# Designing an antibody against an XRE family regulator

The target is an XRE family transcriptional regulator. The site considered here spans helical surfaces and adjoining loops, mixing charged and hydrophobic side chains.

Target sequence: MAITYKPLLKLLVERGMKKMDLRTELSLGPSTIAKFDKGEYVSLEVIEKLCAFFDVQPNDIIEYVKEQEG

Starting antibody Fv: VH: QVQLVQSGAEVKKPGSSVKVSCKASGGSFSDYRISWVRQAPGQGLEWMGGILARYDITNYAQKFQGRVTITADESTSTAYMELSSLRSEDTAVYYCARHSKRTFNSSGMGIWGQGTMVTVSS VL: DIQMTQSPSTLSASVGDRVTITCRASQSIKNDLAWYQQKPGKAPKLLIYKASNLQSGVPSRFSGSGSGTEFTLTISSLQPDDFATYYCQQSYIPRLTFGGGTKVEIK

Modelled complex:
């Protein structure tokens, strides 16, 4: 059972952005960016920062999945 | 309500820099994005960049990347826009504007400064 | 970046006319569009946000519609105070862009 960042990745594609843009525009570290790919936890402060930047809600950044998709 | 008051008009030579200030009064400053928009004489509006001070987020229009620096001083509720390597085509009125929504919604700039005329001439 | 294209660039109209201004985005921006009014020598004034929401204090003769790539600003019955230039602006991506403007002139 996992939190997925697929909504964030879809949002980036929709907005014409790459993950590197999150580093430059939001000053997020490389380790934080890597967690989005690995499905690892980030702080709620990171989620809040993403919501503020994109003007979206947390469910546009994260999704709860009962079974991790392979 | 919130007011934005900008610094006065400036006359600059090509190659120099200008720094325009934008002081907010009557409300929270850091929770709202402040944008800078310019307008050359007889031309349309052009977004230059913005800052959301609470999260230390700045972003710039691609055209101005490398020439513009936007900062904020939360203690004085003042935003600054500095444009370097000025050219005659940078002659314009420069506006600051506060976005209407807090941190989670930045659509629409509801509060505008009076504008600062910057003239670049040799 | 997202390009915003307004049409027409200039529009001549009489008091009482229904006026429609169009704004097109180079990609879907959902409903993240604002409309501004600007009179000569003045700062722009926000009219509409999120494509269709009327800003407080704006007369009800102004309305916005559209989503995705095509948006309209409508003035149901043009008043003398409405002769101005109108701009659309997208906020879907962090790098904001304005349309080129539509000047509404007296016929």
């Amino acid at each position: 059972m996992a939190i997925t960042y697929k909504p964030l990745l879809k949002l980036l594609v929709e907005r014409g952005m790459k993950k590197m843009d999150l580093r430059t525009e939001l000053s997020l570290g490389p380790s934080t960016i890597a967690k989005f790919d690995k499905g690892e936890y980030v702080s709620l402060e990171v989620i809040e920062k993403l919501c503020a930047f994109f003007d979206v809600q947390p469910n546009d950044i994260i999704e709860y999945v009962k079974e991790q998709e392979g | 309500q919130v007011q934005l008051v900008q610094s006065g008009a400036e006359v600059k030579k090509p190659g120099s820099s200008v720094k325009v200030s934008c002081k907010a009064s009557g409300g929270s400053f850091s929770d709202y994005r402040i944008s800078w928009v310019r307008q050359a004489p007889g031309q349309g509006l052009e977004w230059m960049g913005g800052i959301l001070a609470r999260y230390d987020i700045t972003n710039y229009a691609q055209k101005f990347q490398g020439r513009v620096t936007i900062t904020a001083d939360e203690s004085t509720s003042t935003a600054y826009m500095e444009l370097s390597s000025l050219r005659s085509e940078d002659t314009a009125v420069y506006y600051c504007a506060r976005h209407s929504k807090r941190t989670f919604n930045s659509s629409g700039m509801g509060i505008w400064g009076q504008g600062t005329m910057v003239t670049v001439s040799s | 970046d997202i390009q915003m294209t307004q049409s027409p660039s200039t529009l001549s109209a009489s008091v009482g006319d229904r006026v429609t201004i169009t704004c097109r985005a180079s990609q879907s921006i959902k409903n993240d569009l604002a409309w501004y009014q600007q009179k000569p020598g003045k700062a722009p004034k926000l009219l509409i946000y999120k494509a269709s929401n009327l800003q407080s204090g704006v007369p009800s003769r102004f309305s916005g519609s559209g989503s995705g790539t095509e948006f309209t600003l409508t003035i149901s019955s043009l008043q003398p105070d409405d002769f101005a230039t109108y701009y659309c602006q997208q906020s879907y991506i962090p790098r904001l862009t304005f349309g080129g403007g539509t000047k509404v002139e007296i016929k």

All structures and outcomes here are computed, not measured: models of each interface are built and assessed to predict binding. Numbering is sequential along each chain, not by an antibody scheme. Antibody residues are marked heavy or light. Each variant is compared with the parent, the best design so far, which at the outset has no reliable placement on the target.

## 1. Heavy S106R with light K30Y, D32W and Y92D

What happens when heavy CDR3 gains arginine, light CDR1 gains aromatic rings and light CDR3 trades tyrosine for aspartate?

Prediction: The variant underperforms in silico. Neither it nor the parent docks reliably, so contacts cannot explain why.

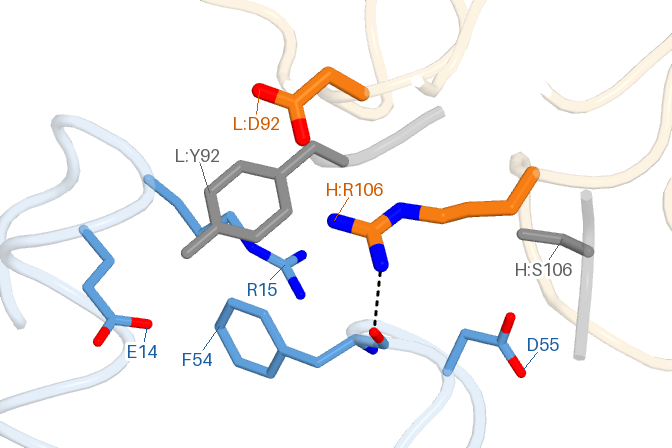
Heavy S106R and light Y92D near target Glu14, Arg15, Phe54 and Asp55, with old side chains gray, new ones orange and target residues blue. The close-ups each come from a single predicted structure, whose polar contacts are dashed; the discussion ignores those that don't recur across predictions.

## 2. Heavy L52P and N105G with light Y92K and I93V

Does it help to put rigid proline in heavy CDR2, flexible glycine in heavy CDR3, and lysine and valine in light CDR3?

Prediction: Predicted binding is reduced. The pose remains uncertain, and no single mutation can be blamed.

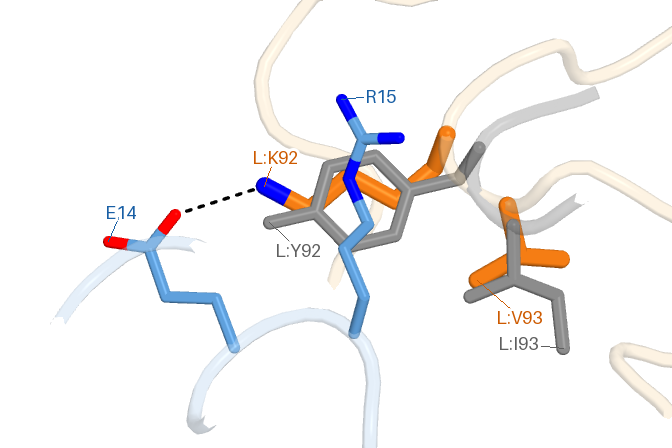
Light Y92K and I93V near target Glu14 and Arg15.

## 3. Heavy S107G with light P94G

What comes of loosening both CDR3 loops with glycine?

Prediction: Predicted binding is essentially unchanged, and the parent stays. Neither glycine keeps a consistent contact with the target.

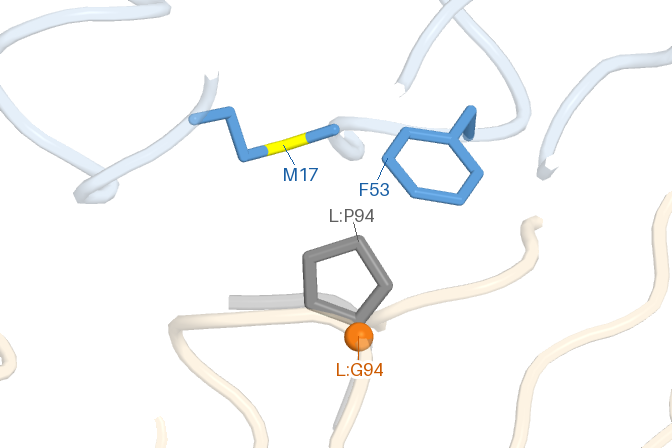
Light P94G near target Met17 and Phe53.

## 4. Heavy R54N with light Y92E

How does the antibody fare with a positive charge removed from heavy CDR2 and a negative one added to light CDR3?

Prediction: It underperforms in silico. Without a dependable pose, the cause stays open.

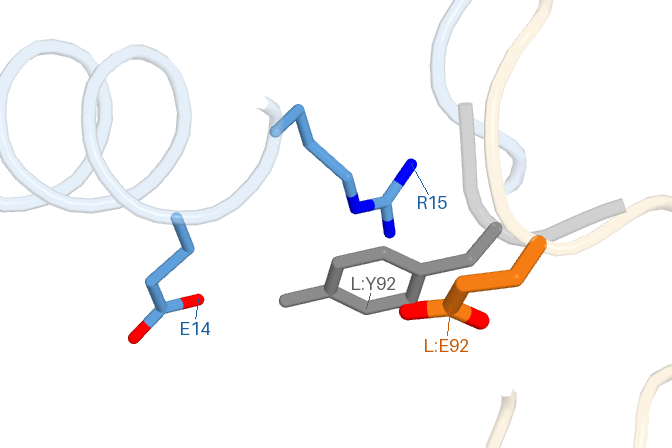
Light Y92E near target Glu14 and Arg15.

## 5. Heavy N59G with light Q27E, K30R and I93F

What if heavy CDR2 takes glycine, light CDR1 glutamate and arginine, and light CDR3 phenylalanine?

Prediction: The variant is about level with the parent in silico and is set aside. Its placement is still unresolved.

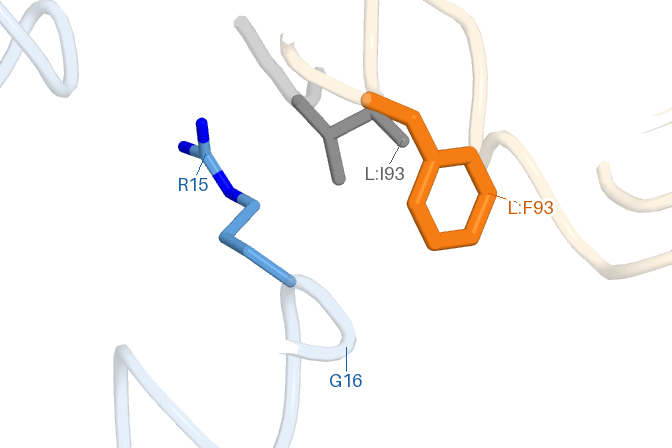
Light I93F near target Arg15 and Gly16.

## 6. Heavy N59S and G110A with light P94F

What follows when two modest heavy-chain changes accompany a swap of proline for phenylalanine in light CDR3?

Prediction: The variant outperforms in silico and becomes the parent, now with a defined pose. Light Phe94 rests against target Met17, Glu25 and Phe53. Heavy Ser59 grazes target Glu25, while heavy Ala110 makes no lasting contact. The ring plausibly anchors the antibody on a hydrophobic patch, though its effect is not isolated.

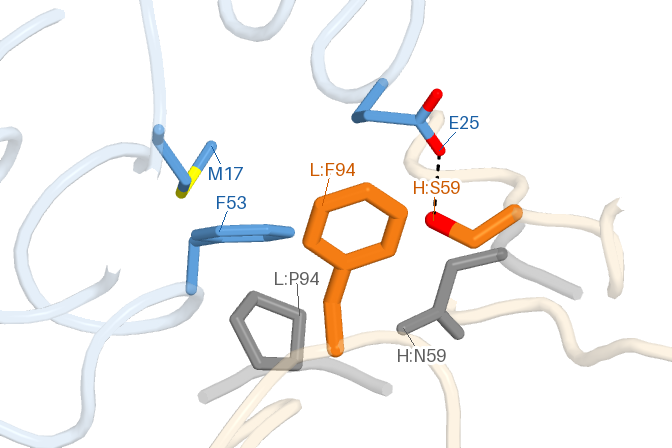
Light P94F and heavy N59S near target Met17, Glu25 and Phe53.

## 7. Heavy N105A

Heavy Asn105 shares a backbone-to-backbone hydrogen bond with target Phe53. Does its side chain matter?

Prediction: Predicted binding is about unchanged, so the parent stays. Alanine keeps that bond and meets target Phe54. Heavy Ser106 gains contact with target Asp55, while light Tyr92 loses its bond to target Glu14. Gains and losses may cancel.

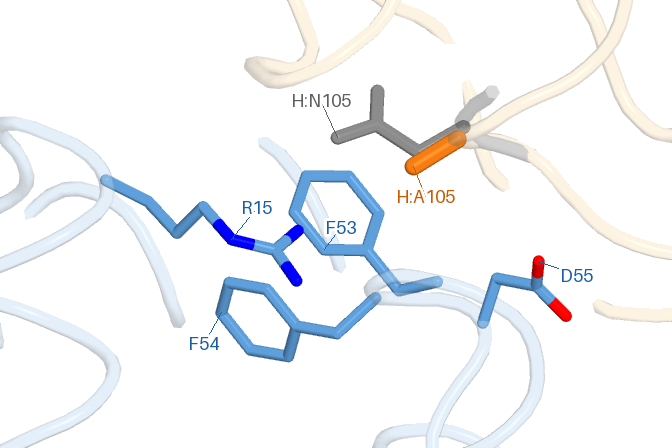
Heavy N105A near target Arg15, Phe53, Phe54 and Asp55.

## 8. Heavy F104R with light Y92N

Heavy Phe104 lies against target Phe53 and bonds backbone to backbone with target Ala52. Light Tyr92 leans on target Arg15 and hydrogen-bonds to target Glu14's backbone. Can polar residues replace these rings?

Prediction: The variant underperforms in silico. Heavy Arg104 contacts target Asp55 instead, and light Asn92 makes a backbone hydrogen bond to target Arg15. Light Arg95 gains a salt bridge to target Glu25, but heavy Tyr55 and Thr103 lose hydrogen bonds. The rearranged contacts probably fail to repay the lost aromatic packing.

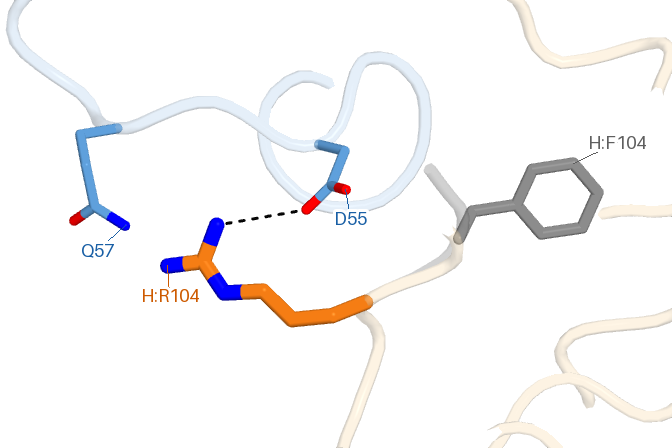
Heavy F104R near target Asp55 and Gln57, with the old binder laid onto the new pose.

## 9. Heavy T103H with light Y92E

Heavy Thr103 touches target Ala52 and Asp55, hydrogen-bonding to the latter. Light Tyr92 engages target Glu14 and Arg15. How do histidine and glutamate compare?

Prediction: Predicted binding is reduced, and the pose becomes uncertain. Histidine may fit threonine's space poorly, or glutamate may be repelled by target Glu14.

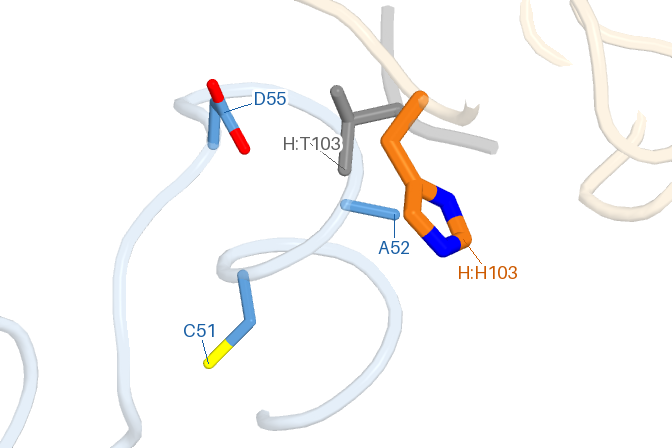
Heavy T103H near target Cys51, Ala52 and Asp55.

## 10. Heavy F104G with light F94Y

Heavy Phe104 contacts target Ala52 and Phe53, and light Phe94 covers target Met17, Glu25 and Phe53. What if the first ring goes and the second gains a hydroxyl?

Prediction: The variant roughly matches the parent in silico and is not kept. Light Tyr94 preserves the packing. Heavy Gly104 only skims target Ala52 and Asp55, and its neighbors lose hydrogen bonds, while light Tyr92 gains one to target Arg15. The heavy-chain ring seems dispensable in this combination.

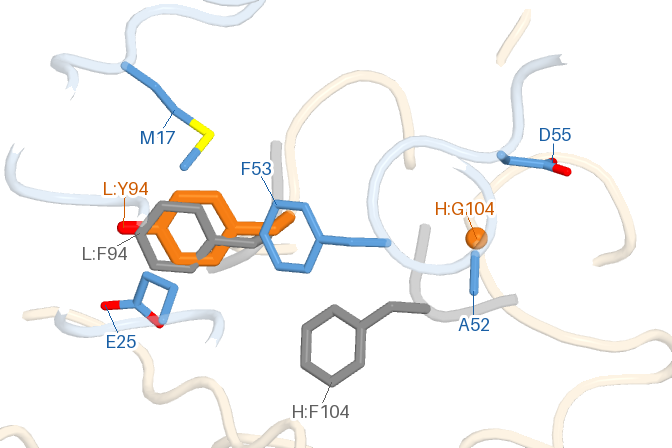
Light F94Y and heavy F104G near target Met17, Glu25, Ala52, Phe53 and Asp55.

## 11. Heavy L52F with light Y92F

Heavy Leu52 has no stable target contact, whereas light Tyr92 bonds to target Glu14 and rests on target Arg15. What does phenylalanine do at both positions?

Prediction: Predicted binding is improved, and both mutations carry forward. Light Phe92 lies along target Glu14 and Arg15, with a backbone hydrogen bond to the arginine. Heavy Phe52 brushes target Ala52. Heavy Asn105 gains a hydrogen bond as heavy Thr103 loses one. Ring packing may matter more than the hydroxyl at light 92, though either mutation could supply the gain.

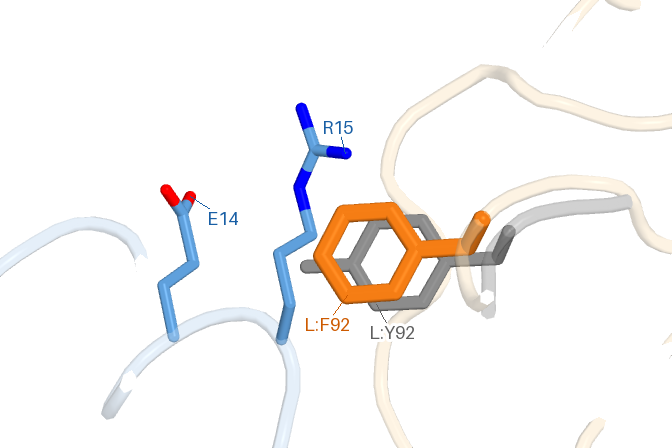
Light Y92F near target Glu14 and Arg15.

## 12. Heavy R54K

Heavy Arg54 forms a salt bridge with target Glu48. Can lysine stand in?

Prediction: Predicted binding is practically unchanged, and arginine stays. Lysine hardly reaches target Glu48, and heavy Asn105 loses a bond to target Phe53. The salt bridge apparently contributes little, as is common where water competes for charges.

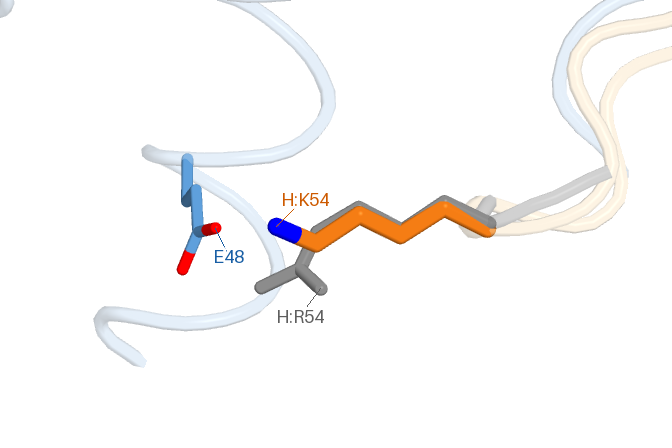
Heavy R54K near target Glu48.

## 13. Heavy Y55A with light F94L

Heavy Tyr55 lies across target Glu48, Lys49 and Ala52, hydrogen-bonding to the glutamate and lysine. Light Phe94 covers target Met17, Glu25 and Phe53. What happens with smaller aliphatic residues?

Prediction: The variant underperforms by a wide margin in silico and no longer docks reliably. Alanine cannot span the helix as tyrosine does, and leucine lacks a flat ring, so either or both may remove an anchor.

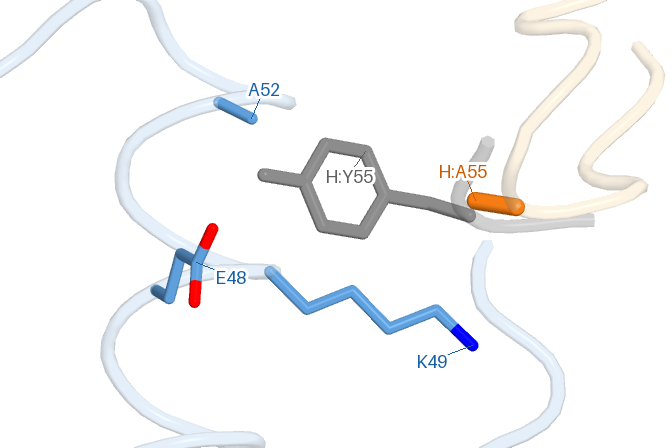
Heavy Y55A near target Glu48, Lys49 and Ala52, with the variant laid onto the parent's pose.

## 14. Heavy T58L

Heavy Thr58 makes glancing contact with target Glu25. How does a larger, nonpolar residue fare?

Prediction: Predicted binding is reduced. Leucine only grazes target Thr24 and Glu25, and these contacts do not explain the decline.

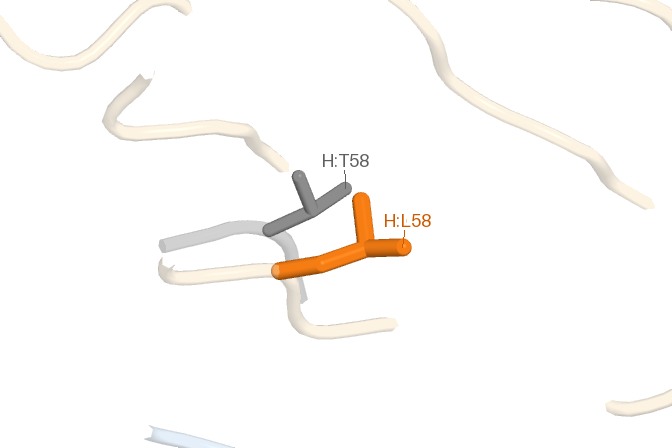
Heavy T58L, with no target residue close enough to draw.

## 15. Heavy R54K, T58L, F104W and N105A

Heavy Arg54 pairs with target Glu48, and heavy Thr58 skims target Glu25. Heavy Phe104 and Asn105 bond to the backbone of target Ala52 and Phe53, respectively. What happens when three earlier mutations join a new tryptophan?

Prediction: The combination outperforms in silico and becomes the parent. Heavy Trp104 and Ala105 keep the backbone pairing and touch target Phe53 and Phe54, respectively. Heavy Leu58 bonds backbone to backbone with target Glu25, heavy Ser59 also bonds to that glutamate, and heavy Asp56 bonds to target Ser27. Heavy Lys54 has no steady partner, and heavy Ile57 leaves target Lys49.

Tryptophan is a tempting explanation, since the others gave no gain singly, but it is never tested alone. The mutations may instead reseat heavy CDR2 together.

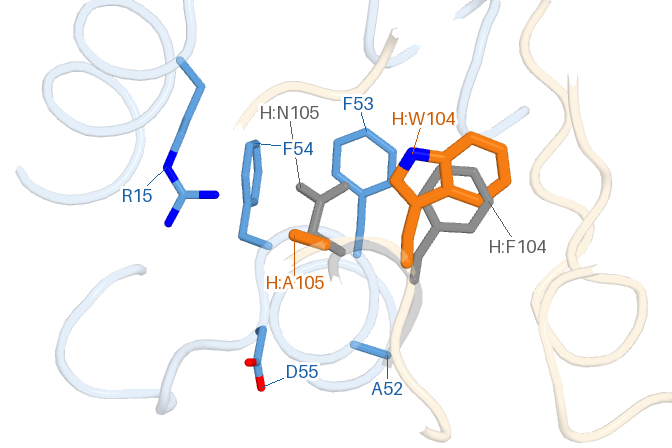
Heavy N105A and F104W near target Arg15, Ala52, Phe53, Phe54 and Asp55.

## 16. Heavy R33A

Heavy Arg33, in CDR1, has no persistent target contact. Does trimming it make a difference?

Prediction: Predicted binding is improved, and the mutation is kept. Alanine makes no regular contact either, and heavy Asp56 loses its side-chain bond to target Ser27. The contacts do not explain the gain; removing bulk or charge might help neighboring loops settle.

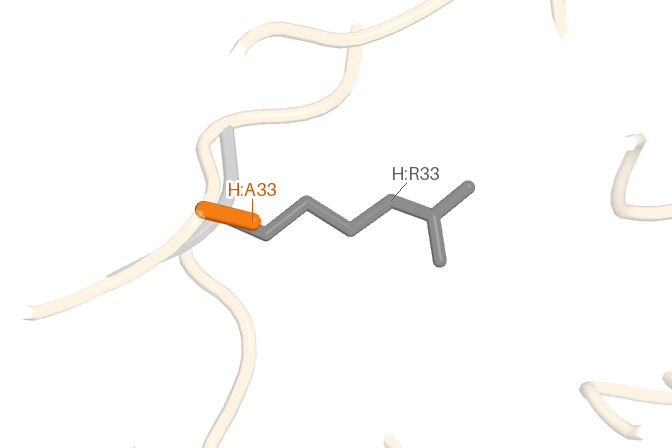
Heavy R33A, with no target residue near enough to show.

## 17. Heavy D56R and A105T

Heavy Asp56 bonds through its backbone to target Ser27. Heavy Ala105 pairs with target Phe53's backbone and touches target Phe54. What do a charge reversal and an added hydroxyl bring?

Prediction: Predicted binding is about unchanged, so the parent stays. Both backbone bonds persist, probably because they depend little on the side chain. Heavy Thr105 adds hydrogen bonds to the backbone of target Phe53 and Phe54, and light Phe92 bonds to target Arg15. These may merely offset the cost of displacing water.

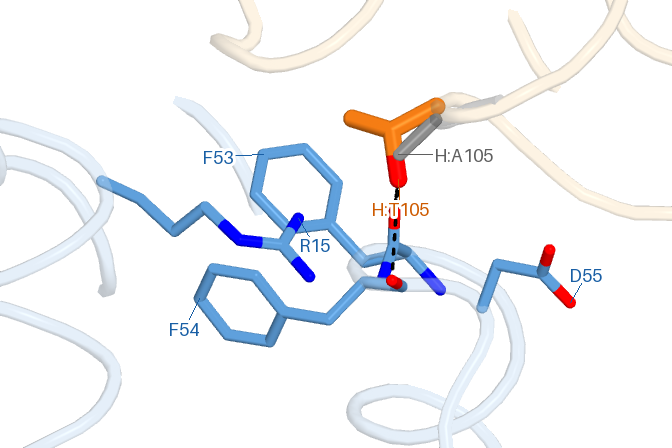
Heavy A105T near target Arg15, Phe53, Phe54 and Asp55.

## 18. Heavy Y55R, I57Q, T103M and W104F

Heavy Tyr55 spans target Glu48, Lys49 and Ala52, and heavy Ile57 nestles against target Leu26 and Phe53. Heavy Thr103 and Trp104 together cover target Ala52, Phe53 and Asp55. What if the first pair becomes more polar and the second loses its polar groups?

Prediction: Predicted binding is sharply reduced, and no dependable pose remains. Lost hydrophobic packing in heavy CDR2 is a plausible cause, but the mutations cannot be separated.

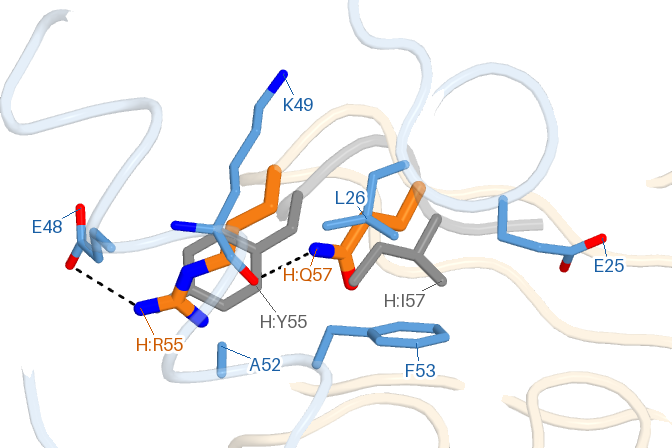
Heavy Y55R and I57Q near target Glu25, Leu26, Glu48, Lys49, Ala52 and Phe53.

## What this target wants from a binder

Variant 16 is the overall best, far outperforming the start in silico with a confidently modelled interface. It carries heavy R33A, L52F, R54K, T58L, N59S, F104W, N105A and G110A, plus light Y92F and P94F.

Final sequence: VH: QVQLVQSGAEVKKPGSSVKVSCKASGGSFSDYAISWVRQAPGQGLEWMGGIFAKYDILSYAQKFQGRVTITADESTSTAYMELSSLRSEDTAVYYCARHSKRTWASSGMAIWGQGTMVTVSS VL: DIQMTQSPSTLSASVGDRVTITCRASQSIKNDLAWYQQKPGKAPKLLIYKASNLQSGVPSRFSGSGSGTEFTLTISSLQPDDFATYYCQQSFIFRLTFGGGTKVEIK

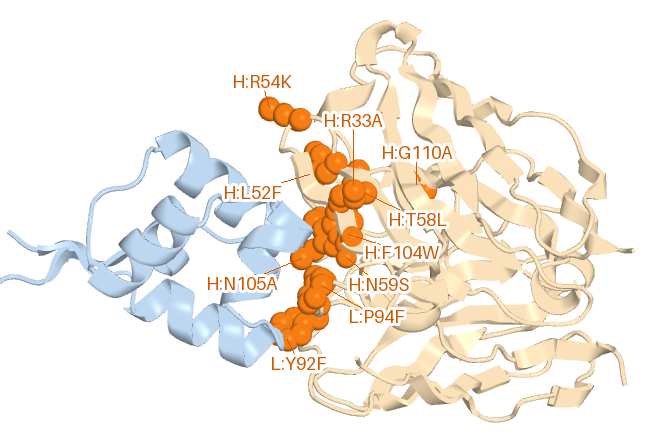
The final complex, with the target pale blue, the binder pale orange and side chains that differ from the start as orange spheres.

The predictions favor hydrophobic cover around target Phe53: an aromatic ring at light 94, isoleucine at heavy 57 and, less certainly, tryptophan at heavy 104. They also favor heavy Tyr55 across target Glu48, Lys49 and Ala52, and light Phe92 against target Glu14 and Arg15.

Backbone hydrogen bonds from heavy 56, 58, 104 and 105 align the loops, and heavy 105 accepts alanine, asparagine or threonine. Compact heavy Thr103 sits by target Asp55, which forms a salt bridge with heavy Lys101, while light Lys30 pairs with target Glu14. Outside the direct contacts, alanine is preferred to arginine at heavy 33.

The predictions discourage charged or small polar residues at light 92, loss of the ring at heavy 55 and bulkier residues at heavy 103, although each caution rests on variants with several mutations.